# Side chains at the interface of a MerR-type protein and a minibinder

The target is an HTH merR-type domain-containing protein from Lactobacillaceae. Its site is a largely helical surface of leucines and aromatic rings, bordered by charged residues, loops and the start of the chain.

Target sequence: MSTIETFQIPTTQTSFATKEVTAITGMTKDALRYYERLGLLGAVPRDRNHYRQYSPQNLERLQFVQIFKRLGLDLNLLAGTDLNVTPARKAQDLRQYQQTVRQEMAHLTEIDAFLQRKIDYFDELTPKA

The starting design is a three-helix minibinder of 90 residues: SSEEYERALRLITRRLKRALREAKRLIRELNGVDDEDNDAAASAELAAAFKAVDAGEDGVDESSPTGRRLKRTVLRIIILILILYAVIFP

Modelled complex:
Amino acid sequence: MSTIETFQIPTTQTSFATKEVTAITGMTKDALRYYERLGLLGAVPRDRNHYRQYSPQNLERLQFVQIFKRLGLDLNLLAGTDLNVTPARKAQDLRQYQQTVRQEMAHLTEIDAFLQRKIDYFDELTPKA
Amino acid sequence: SSEEYERALRLITRRLKRALREAKRLIRELNGVDDEDNDAAASAELAAAFKAVDAGEDGVDESSPTGRRLKRTVLRIIILILILYAVIFP
């Protein structure tokens, strides 16, 4: 569980100032600016004085950034991936992955059958106690 | 259940890390380098290929079996990242 844990997003709040985000996330202002430059947060709203007003969706992206980093993965890969995909694209990607899983299951089934034949062979050579 | 969720995340993460290692190996093979000390260069080239493939551009040379394998591996990485995101934030 510990490698997946991340900060909690207050559910009663729809806008967050930068100081609130640093307090909630434990991230520095410089880190937040860097992630924004990489495009990892999605659109970050501004008020009429141009101060950032982070959305709950921005904080969700920060949760994913934190998890992605804890998994030891390069943030540049995340910056190159468009996370705003349609339900149709999501279904297509899942079908593609399902095909890969089915192929791996078929391969494992073949290995299982081979192992059973070898077990049977050695069982026939072993006196029964 | 939360145990099934965590098992799924660990499996997806493991496959993602394996695919990343394979992609870096294929990049080094294409460049004629078998020195693992060039991991930073392979990582940078992978990130560039990743951006090109995700954008639908011709960023990976498919004239060789290694290049075709690299493109398939990059596509698998993109899909695994999207799946990881969807699992964490349904």

All structures and binding effects here are computed, not measured. Each trial makes one mutation in the binder and compares it with the current lead, the best design so far.

## Helices 2 and 3 against the hydrophobic surface

Binder F50, in helix 2, rests on target L77 and G80. True or false: is the F50W variant predicted to bind less tightly than the starting design? False; binding is roughly equal. Tryptophan also reaches target N76, L78 and T81, but the wider contact brings no evident benefit, and F50 stays.

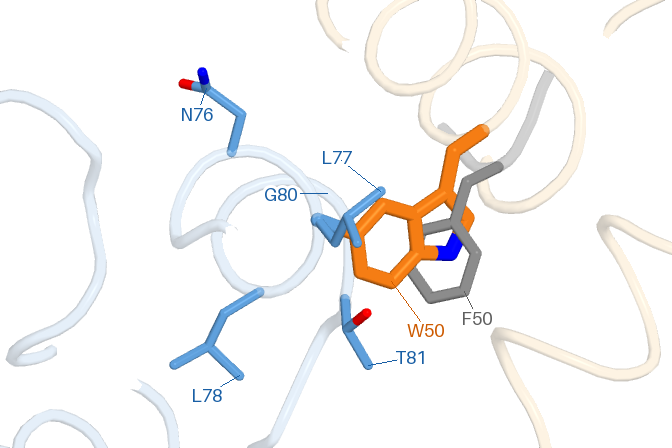
F50W beside target N76, L77, L78, G80 and T81, with the old side chain gray, the new one orange and target residues blue. Each close-up shows one of several predicted models, with close polar atoms joined by dashes; the text counts only contacts that most of the models share.

In helix 3, binder L84 lies against target F64. Would L84W be expected to raise or lower binding? Lower it, most likely. The variant has no reliable placement on the target, perhaps because the indole ring is too large for the space leucine fills.

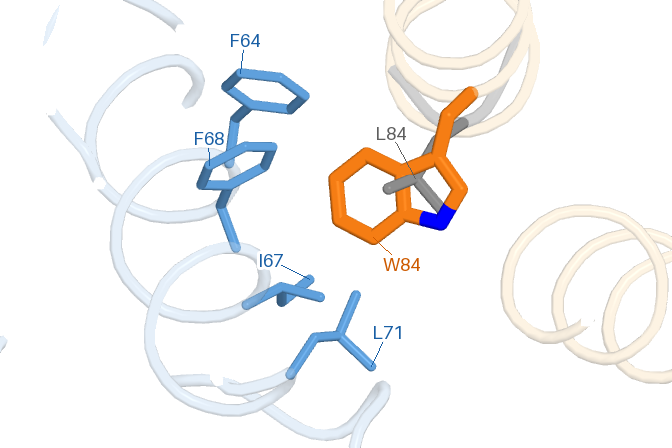
L84W with target F64, I67, F68 and L71.

Nearby, binder L82 meets T81 and L83 in a target loop. Which better describes the L82F variant, a stronger binder than the current lead or a weaker one? A weaker one, by prediction. Its bound arrangement is uncertain, so crowding of the loop by the rigid ring is only a possible cause.

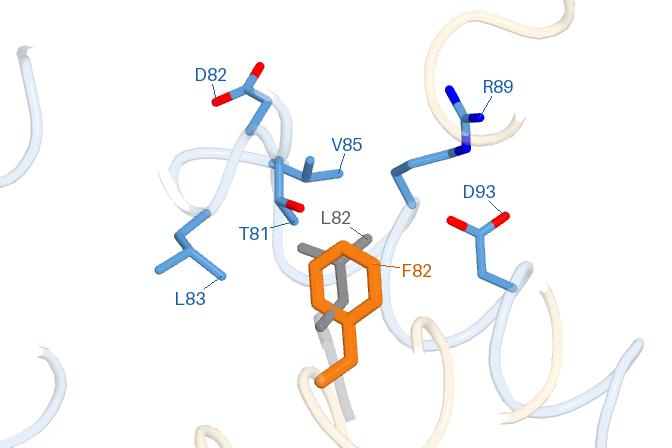
L82F with target T81, D82, L83, V85, R89 and D93.

Return to binder L84, still against target F64. How would you rate L84Y for predicted affinity: positive, negative or null? Negative, most likely. Again no dependable complex emerges. Two different aromatics fare badly here, which suggests that the space suits a smaller, aliphatic side chain.

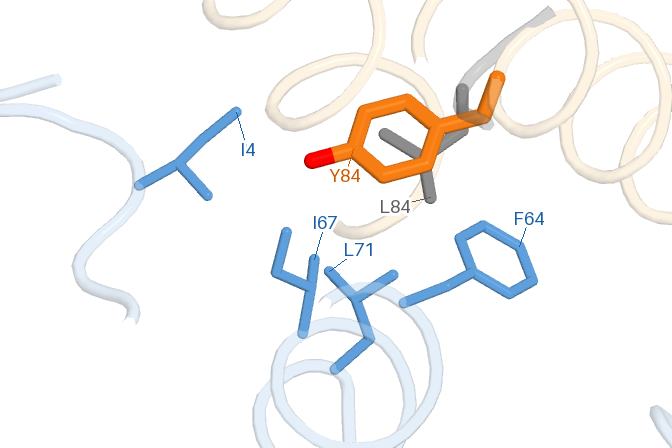
L84Y with target I4, F64, I67 and L71.

## Helices 1 and 2 along the target's leucines and loops

Binder L16, in helix 1, touches target L73. Would ordering L16M give us a better binder than we have now? No, the prediction is an equivalent one, and leucine stays. Methionine only grazes target L71 and L73, but it may substitute adequately because it is also hydrophobic and comfortable in a helix.

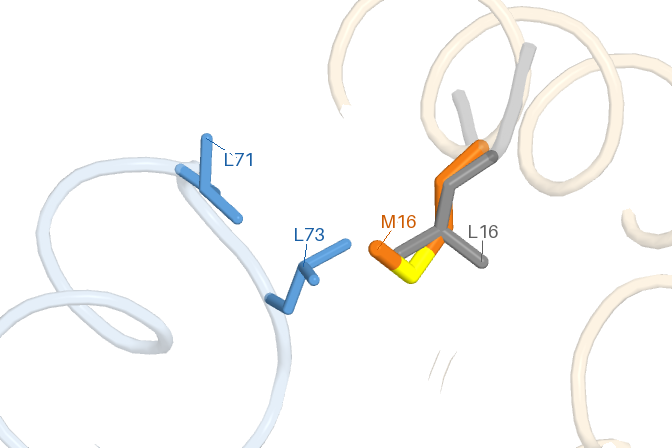
L16M with target L71 and L73.

Binder L9 sits against I4, near the start of the target chain. True or false: does L9V weaken modelled binding? False; it binds more tightly and becomes the current lead. Valine keeps the contact with target I4, while binder K17 gains one with target L73 and binder I79 loses target Q96. The shorter side chain may let helix 1 settle more closely.

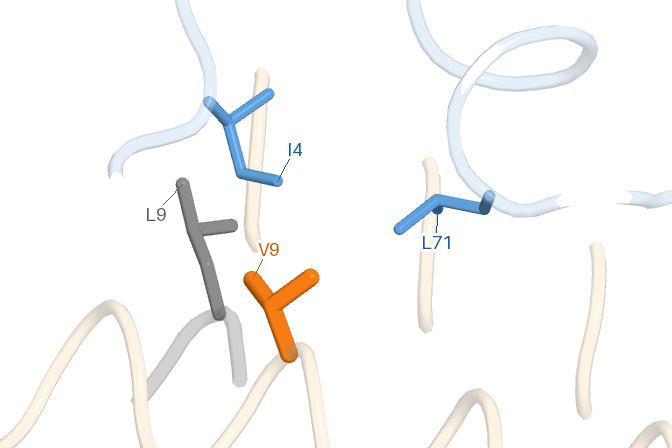
L9V with target I4 and L71.

Consider again the ring of binder F50, on target L77 and G80. Would F50V be expected to raise or lower binding? Raise it, most likely, and the mutation is carried forward. Valine merely brushes target L77, G80 and T81, yet binder A47 now meets target N76, and binder K51 meets target G80. Since tryptophan adds contacts without helping, a plausible reading is that less bulk lets the surrounding helix fit better.

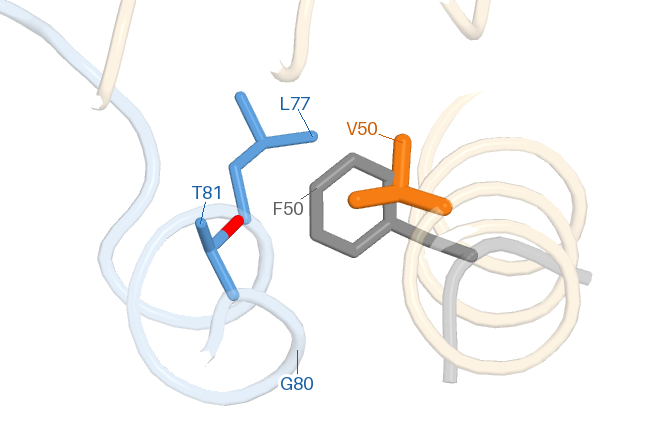
F50V with target L77, G80 and T81.

L16P replaces the binder leucine that leans on target L73. Is this variant better described as stronger or weaker than the current lead? Far weaker, in the prediction, with no trustworthy bound position. Proline lacks the backbone hydrogen that a helix uses for hydrogen bonding. Because methionine is tolerated here, a distorted helix 1 is the likely explanation.

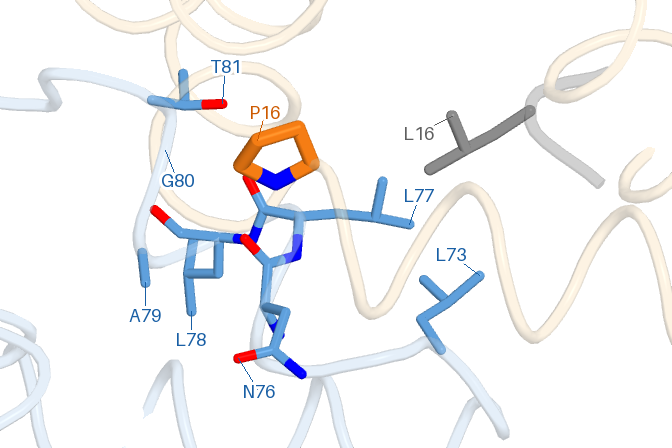
L16P laid onto the earlier design's pose, with target L73 and N76 through T81.

Binder D54, in helix 2, touches target T81 and hydrogen-bonds to the backbone of target D82. Is D54T positive, negative or null for computed affinity? Null, most likely, so aspartate remains. Threonine gives up that bond and rests on target G80, while binder I79 and A86 pick up target D93 and K90, respectively. The bond may be worth little, or the new contacts may offset its loss.

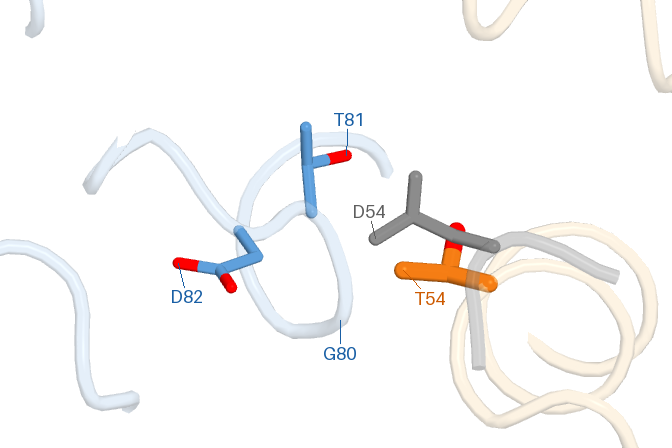
D54T with target G80, T81 and D82.

In the same helix, binder L46 contacts target L77. Would ordering L46G get us a better binder? No, it is predicted to be a worse one. Glycine makes no lasting contact with the target, and binder I83 loses target L94. Removing hydrophobic surface and making the helix more flexible could both contribute.

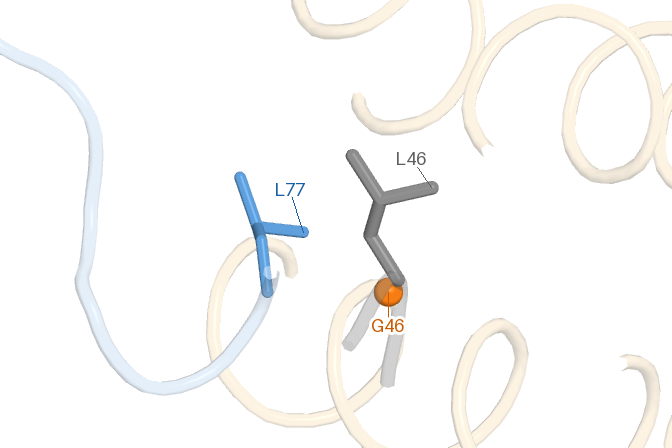
L46G with target L77.

## The target helix bearing D93, Y97 and E104

Binder R15, in helix 1, forms a salt bridge with target E104. True or false: is the R15H variant computed to bind less tightly than the current lead? False; it binds more tightly and takes over as lead. Histidine hydrogen-bonds to both Y97 and E104 of the target and lies against the tyrosine, while helix 3 gains contacts with target V85, K90 and D93. A compact polar ring that engages both partners seems to suit this spot better than a long, flexible cation.

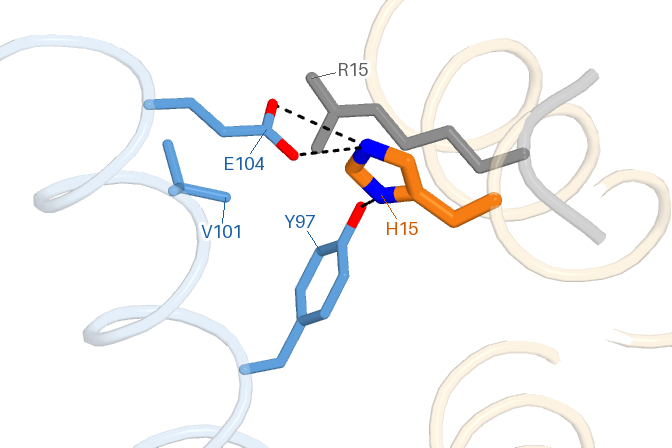
R15H with target Y97, V101 and E104.

In helix 3, binder I79 now touches target D93. Should we expect I79L to raise or lower binding? Neither; it likely leaves binding unchanged, and isoleucine stays. Leucine reaches target Q96 as well as D93, but binder L82 loses target V85, possibly an even trade.

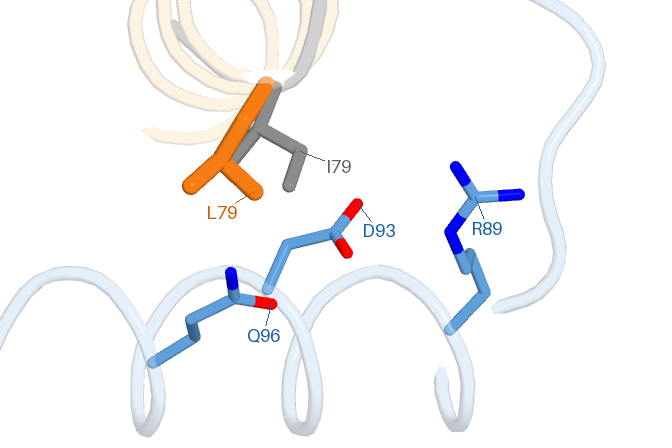
I79L with target R89, D93 and Q96.

One turn along, binder I83 nestles among target D93, L94 and Y97. Does I83V make a stronger binder or a weaker one? Neither; modelled binding is equivalent, and the lead is unchanged. Valine keeps the same partners, so the extra carbon of isoleucine appears dispensable. A salt bridge also appears between binder R18 and target E104, without evident gain.

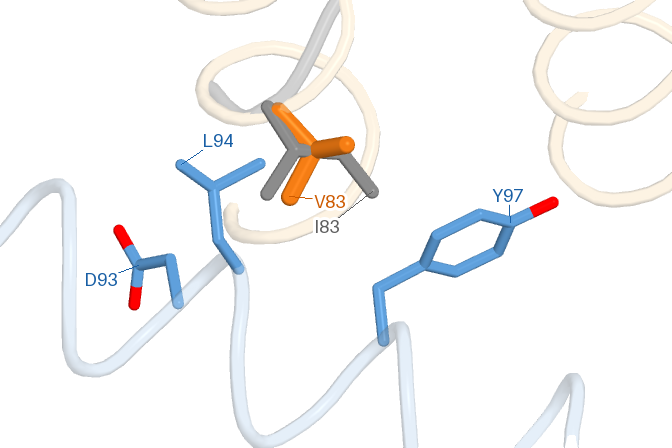
I83V with target D93, L94 and Y97.

## Around the rim of the site

Binder Y5, early in helix 1, has no consistent contact with the target. How would you rate Y5I for predicted affinity: positive, negative or null? Positive, most likely, and it joins the current lead. Isoleucine settles against target I4, binder E6 gains hydrogen bonds to the backbone of target T3 and I4, and binder V9 reaches target L71. The new hydrophobic contact may hold the start of the target chain where those bonds can form.

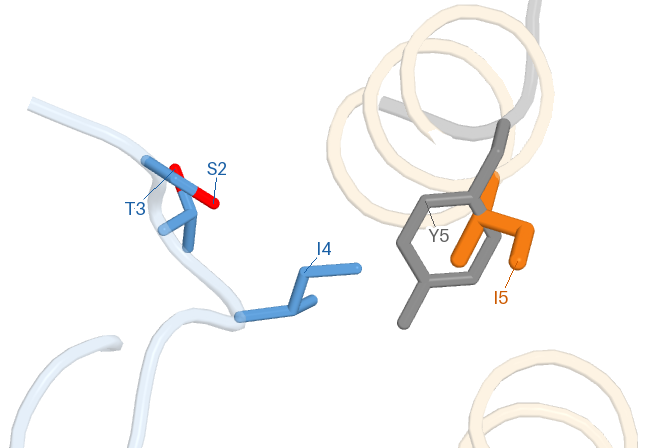
Y5I with target S2, T3 and I4.

Back in helix 3, binder I79 still lies on target D93. Would an order for I79T bring us a better binder? No, we should expect an equivalent one, so the lead stands. Threonine keeps that contact. With leucine also tolerated, this position seems fairly indifferent to shape and polarity.

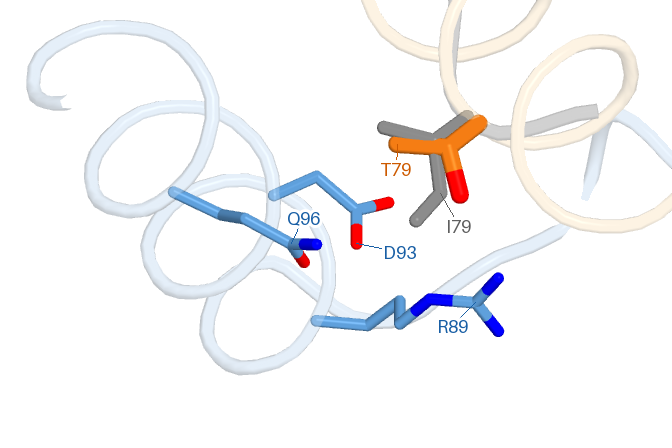
I79T with target R89, D93 and Q96.

Binder T13, in helix 1, rests against target L71. True or false: does T13E loosen predicted binding? False; it is roughly equal, and threonine is retained. Glutamate still touches target L71, although binder E6 loses its packing against target I4. Presumably the glutamate's carbons meet the leucine while its charge points toward water.

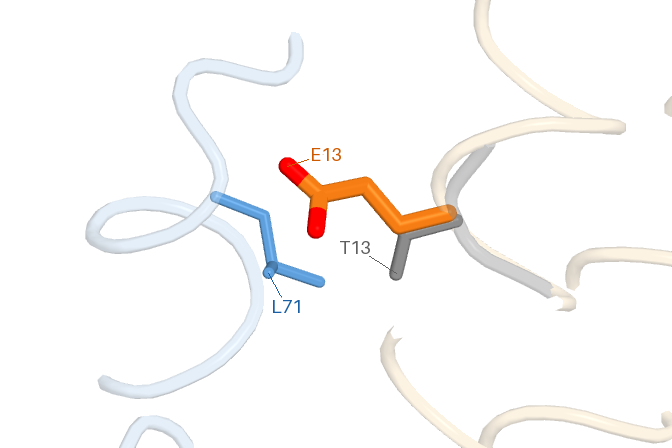
T13E with target L71.

Binder V50 makes only glancing contact with target L77, G80 and T81. Would V50A be expected to raise or lower binding? Neither; binding is likely unchanged, and valine stays. Alanine skims target L77 and G80, which fits the idea that this position helps mainly by leaving room.

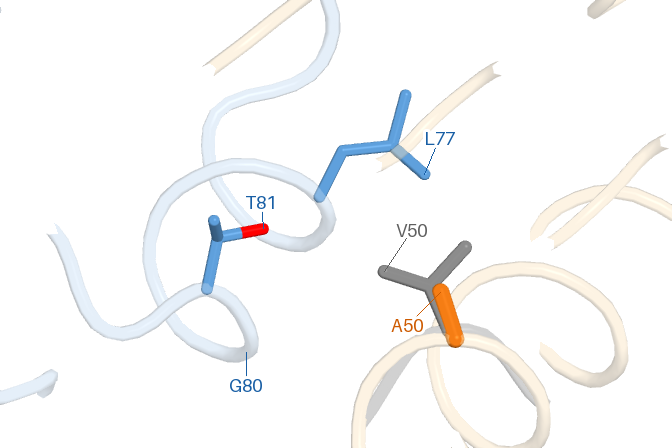
V50A with target L77, G80 and T81.

## The whole interface

The best design of the series is Y5I + L9V + R15H + F50V. It is predicted to bind far better than the start, and its interface is modelled with confidence.

Its sequence: SSEEIERAVRLITRHLKRALREAKRLIRELNGVDDEDNDAAASAELAAAVKAVDAGEDGVDESSPTGRRLKRTVLRIIILILILYAVIFP

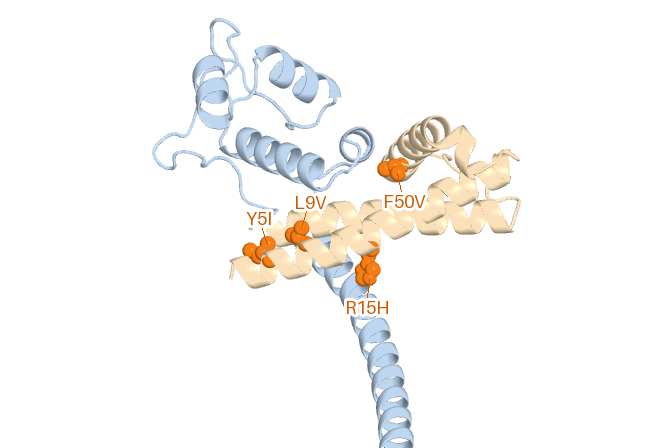
The final complex, with the target pale blue, the binder pale orange and the side chains that differ from the start as orange spheres.

So what does this target want from a binder? The predictions favor a hydrophobic helix 3, with binder I81, L84, Y85 and I88, followed by F89, covering the patch around target F64 and F68. Binder L80 and I83 meet target Y97, and binder L82 lies along the target loop from T81 to V85. Leucine is preferred to the aromatics tried at binder positions 82 and 84.

On helix 1, they favor branched aliphatic side chains at positions 5 and 9, beside target I4, and histidine at 15, between target Y97 and E104. Binder position 16 suits a helix-friendly hydrophobic residue. On helix 2, they favor leucine at 46 and something small, valine or alanine, at 50.

Binder positions 13, 54, 79 and 83 accept the substitutions tried with little predicted effect. The choices to avoid are aromatic bulk at 50, 82 and 84, glycine at 46 and, above all, proline at 16.